User: The target is a bacterial SnoaL-like domain-containing protein.

Target sequence: MSIAAELLQLHLRWLVDDNRQWQELIADDIVWDLPYAPSLGHPLRLEGREAVLGHVAWFIGAVKDFRFFDAVVTATADPHHAVARVRAEGLIPSTGRTYRQEYVVFLTARDGHISHLREYFDPVQAALALDAPIAGVPSRSIG

Starting minibinder sequence: SEELKQELLRIFDETPALIKKYIDARDLYQRYYKLYYRFSKIVKDEELSDGETREKFRKLLKELIEHKKEVEREVARREANQ

Advisor: The structures and binding effects here are model predictions, so experiments might show something different.

User: The first candidate is Y33T. Binder Y33 hydrogen-bonds to target H42 and rests against L46, A51, G54, H55 and W58. How would you characterise the outcome?

Advisor: Predicted binding is greatly impaired relative to the starting design, which remains the baseline. No reliable bound arrangement emerges. Threonine keeps a hydroxyl, but is probably too short to reach target H42 or fill the space the ring occupies.

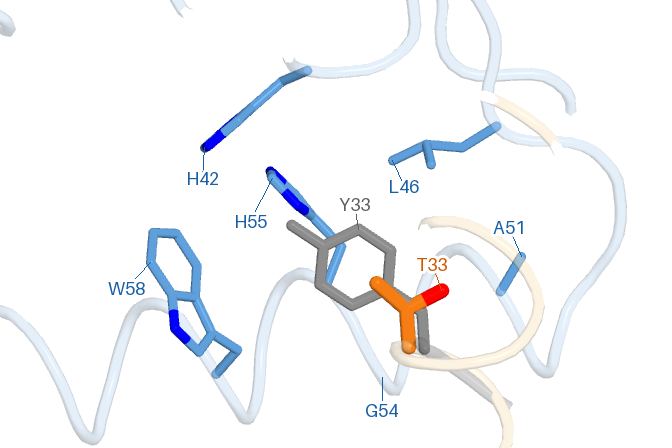
Y33T is shown with target H42, L46, A51, G54, H55 and W58, with the old side chain gray, the new one orange and target residues blue. Only one of the repeated predictions is pictured each time, with dashes for its possible hydrogen bonds; the text goes by what most predictions agree on, which may be fewer bonds.

User: Binder K20 lies against the target loop at G41 and H42. Would K20D make a stronger or weaker binder?

Advisor: Weaker, by prediction, and the binder's placement becomes uncertain. Aspartate's short, negatively charged side chain may sit poorly beside the backbone carbonyls of that loop.

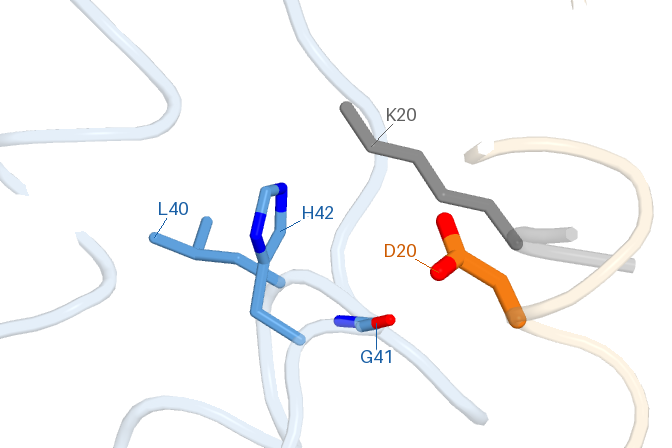
K20D is shown with target L40, G41 and H42.

User: Binder Y36 contacts target A57 and W58. Compared with the baseline, does Y36I improve binding?

Advisor: No, predicted binding declines, and the complex is poorly defined. Isoleucine is hydrophobic, but probably cannot match the broad surface an aromatic ring offers this target helix.

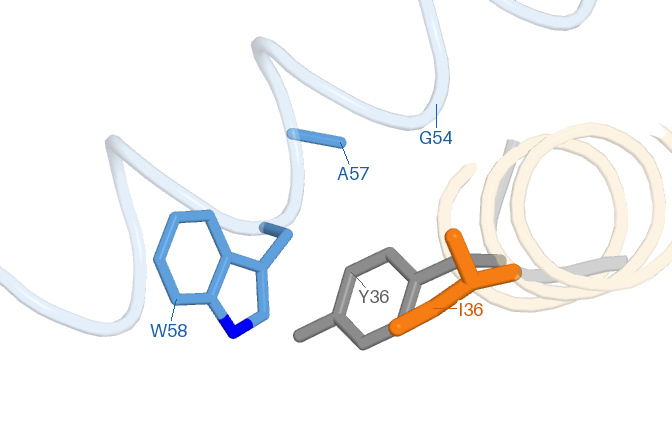
Y36I appears beside target G54, A57 and W58.

User: Back at binder K20, next to target G41 and H42, should K20L be avoided?

Advisor: Yes, modelled binding drops, with no dependable placement to inspect. A branched, nonpolar side chain may fit this loop less easily than flexible lysine does.

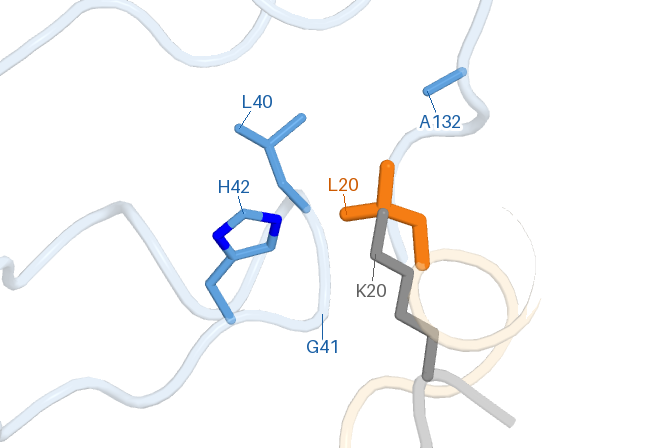
K20L appears with target L40, G41, H42 and A132.

User: K20G removes the side chain that meets target G41 and H42 altogether. Does this candidate hold on more tightly?

Advisor: Seemingly not; its predicted grip stays similar, and the baseline keeps K20. Glycine only grazes target G41. This suggests that lysine contributes little, and that aspartate and leucine bring penalties of their own.

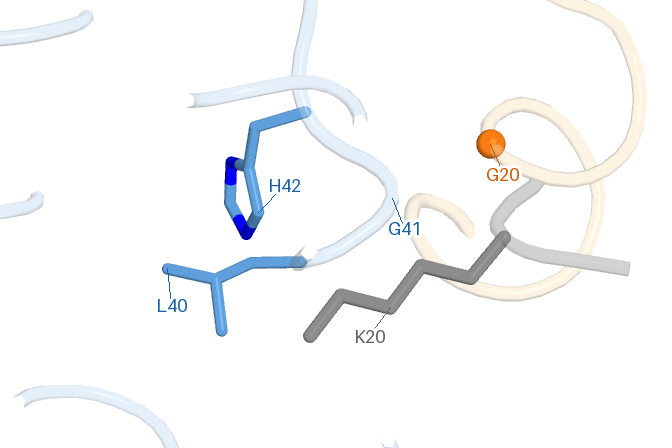
K20G is drawn with target L40, G41 and H42.

User: Binder R26 forms a salt bridge with target E47 and leans against R45, despite their shared positive charge. What is the outcome of R26L?

Advisor: Computed binding is severely impaired, and the binder finds no convincing position. Leucine removes the like-charge pairing but also gives up the salt bridge, which probably matters more.

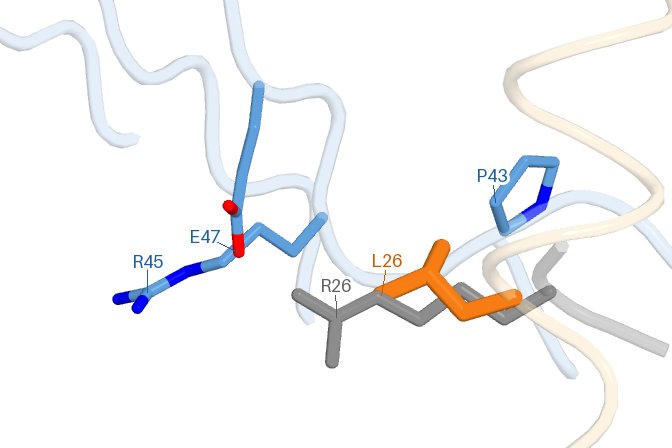
R26L is shown near target P43, R45 and E47.

User: Y33M replaces the binder tyrosine that bonds to target H42 and nestles among L46, A51, G54, H55 and W58. Stronger or weaker?

Advisor: Much weaker in the prediction, with no trustworthy bound structure. Methionine is longer and more hydrophobic than threonine, yet that is not enough. The site seems to need the flat ring, its hydroxyl or both.

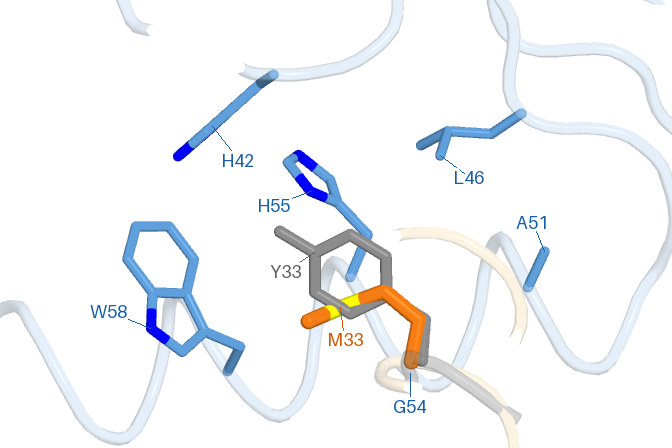
Y33M is drawn among target H42, L46, A51, G54, H55 and W58.

User: Binder Q30 touches target L46 and hydrogen-bonds to the backbone of E47. Does Q30H improve on the baseline?

Advisor: No, binding is expected to decline, and the new contacts cannot be assigned reliably. Histidine can form hydrogen bonds too, but its rigid ring may not meet the target strand at the distance and angle glutamine does.

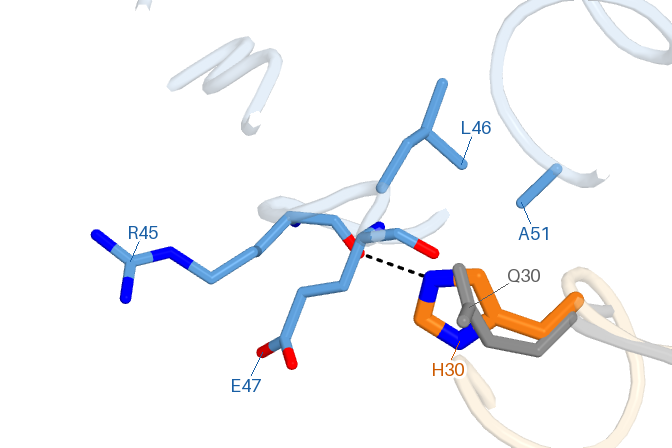
Q30H appears with target R45, L46, E47 and A51.

User: I23 sits in a binder loop and makes no consistent contact with the target. Should I23P be avoided?

Advisor: No, it boosts predicted binding, and this candidate becomes the baseline. P23 now rests against target P38. Besides adding that contact, proline restricts the backbone, which may steady the turn between the binder's first two helices.

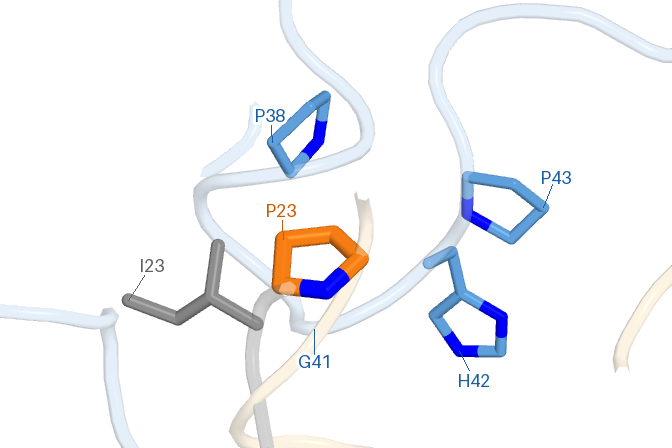
I23P is shown with target P38, G41, H42 and P43.

User: Binder Y37 lies against target E50 and L53. Does the Y37I candidate grip more tightly?

Advisor: Seemingly not; its modelled grip loosens sharply, leaving no clear binding arrangement. Isoleucine is shorter and branches close to the backbone, so it probably cannot cover the same stretch of target helix.

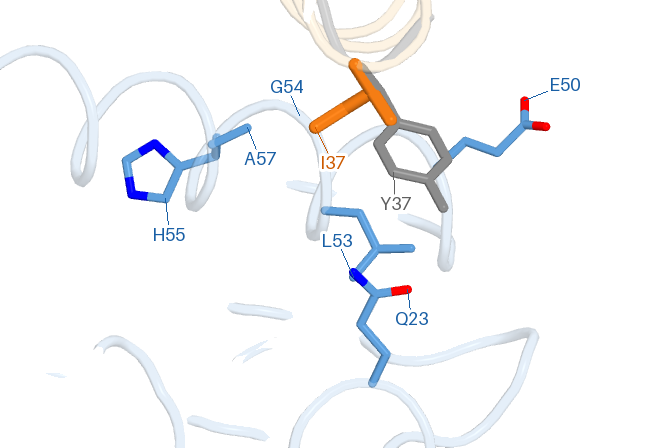
Y37I is overlaid on the earlier design's pose, near target E50, L53, G54 and A57.

User: P16, in the binder's first helix, has no lasting target contact. How would you characterise P16M?

Advisor: Predicted binding is greatly improved, so the baseline now carries both P16M and I23P. M16 reaches target H42 and W58, while binder P23 gains contacts with target G41 and H42. Methionine's flexible, sulfur-containing chain suits aromatic neighbours, and removing proline may also stabilise the helix. This edit alone cannot separate the two effects.

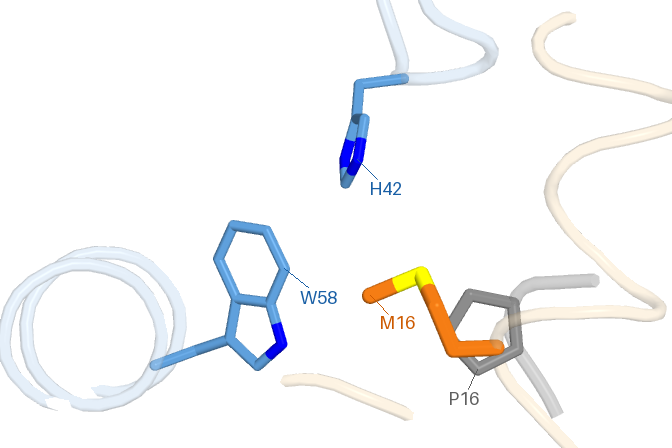
P16M is drawn beside target H42 and W58.

User: On this baseline, binder Y36 still meets target A57 and W58. Would Y36I now be stronger or weaker?

Advisor: Far weaker, according to the prediction, and again without a well-defined complex. The gains elsewhere apparently do not make up for losing this aromatic ring.

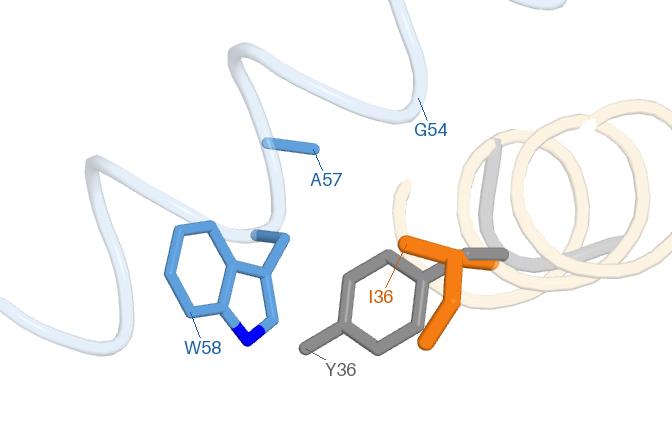
Y36I is shown with target G54, A57 and W58.

User: Binder P23 touches target P38, G41 and H42. Does P23T bind better than the baseline?

Advisor: No, computed binding declines, so P23 stays. Threonine keeps the contacts with target P38 and G41 but loses H42. With proline ahead of both isoleucine and threonine, its compact ring and constrained backbone seem to suit this loop.

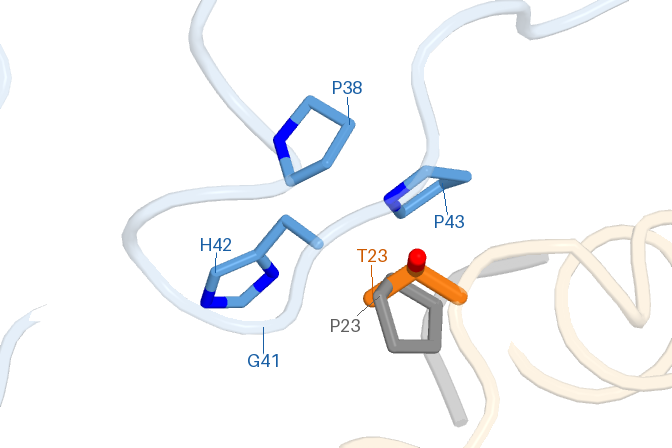
P23T appears near target P38, G41, H42 and P43.

User: Binder Y33 retains its hydrogen bond to target H42 and its contacts with L46, A51, G54, H55 and W58. Should Y33N be avoided?

Advisor: Yes, predicted binding drops steeply, and the binder cannot be placed with confidence. Asparagine offers hydrogen-bonding groups, but probably lacks the reach and nonpolar surface this site calls for.

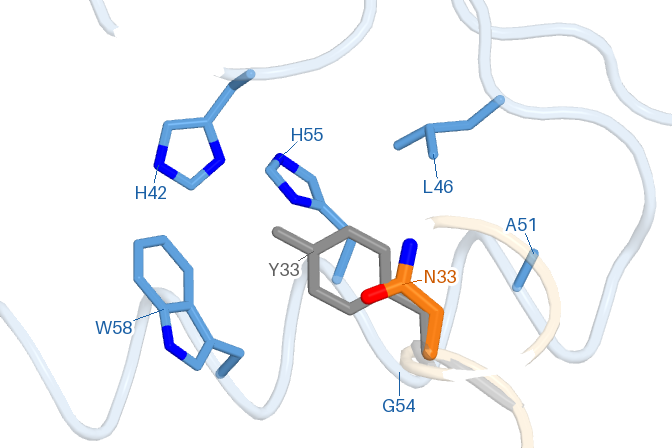
Y33N is overlaid on the earlier design's pose, among target H42, L46, A51, G54, H55 and W58.

User: Y33G takes that same side chain away from target H42 and its neighbours entirely. Does it hold on more tightly?

Advisor: Seemingly not; the expected grip is far looser, and the bound geometry is unresolved. Glycine would leave the site empty and may also destabilise the binder's second helix.

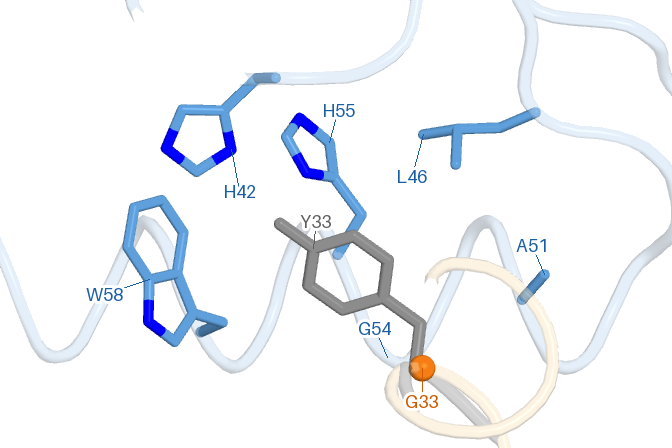
Y33G is laid onto the earlier design's pose, with target H42, L46, A51, G54, H55 and W58.

User: R10, in the binder's first helix, makes no regular contact with the target. What is the outcome of R10K?

Advisor: Predicted binding is essentially unchanged, and the baseline keeps R10. Lysine makes no steady contact either. Exchanging one positive, helix-friendly residue for another away from the interface probably disturbs little.

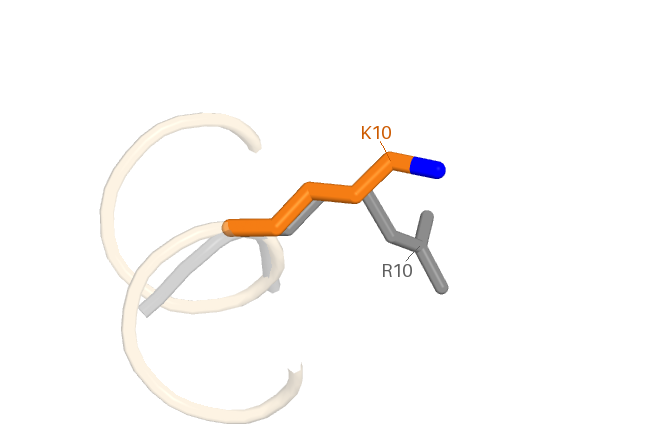
R10K is shown with no target residue close enough to draw.

User: In the baseline, binder Y29 hydrogen-bonds to the backbone of target G41 and sits against H42 and P43. Would you call Y29W stronger or weaker?

Advisor: Stronger, as modelled, and it joins the baseline. W29 keeps the contacts with target H42 and P43, though the hydrogen bond is gone. With no new partner, the contacts alone do not explain the gain; the larger ring may cover those residues better.

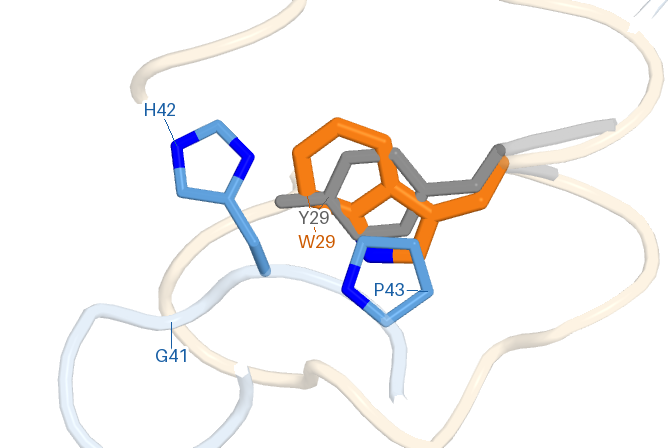
Y29W is drawn with target G41, H42 and P43.

User: Which design is best overall, and what does this target want from a binder?

Advisor: The best combines P16M, I23P and Y29W, and is predicted to bind far better than the starting design.

Final sequence: SEELKQELLRIFDETMALIKKYPDARDLWQRYYKLYYRFSKIVKDEELSDGETREKFRKLLKELIEHKKEVEREVARREANQ

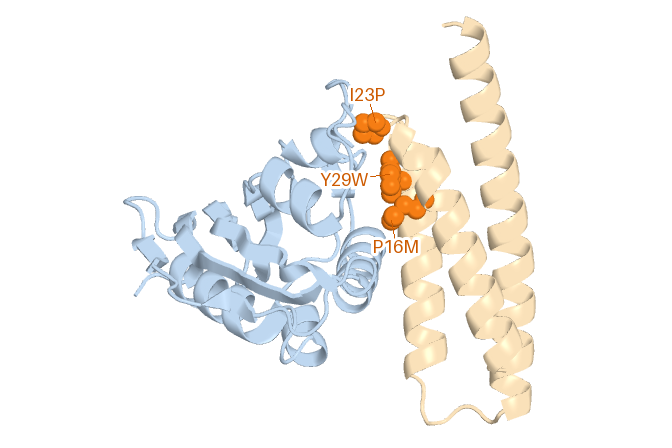
The final complex is shown with the target pale blue, the binder pale orange and the side chains that differ from the start as orange spheres.

The predictions favor an aromatic face on the binder's second helix. Y33 is central, hydrogen-bonding to target H42 while contacting L46 and the helix from A51 to W58. Binder Y36 covers target A57 and W58, and binder Y37 covers target E50 and L53. Binder K34 also touches target E50 and A51, but no candidate tests it.

Along the target strand, they favor polar side chains with enough reach: binder R26 for the charge of target E47, and binder Q30 for its backbone. Around target H42, they favor largely nonpolar contacts from the binder, with methionine at 16, proline at 23 and tryptophan at 29. Proline's value depends on its setting, since it is preferred in the loop but better replaced in the first helix.

The predictions argue against threonine, methionine, asparagine or glycine at binder position 33, isoleucine at 36 or 37, leucine at 26, histidine at 30 and threonine at 23. Position 10 accepts arginine or lysine. Position 20 accepts lysine or glycine but fares worse with aspartate or leucine, so even a side chain that seems dispensable cannot be replaced freely.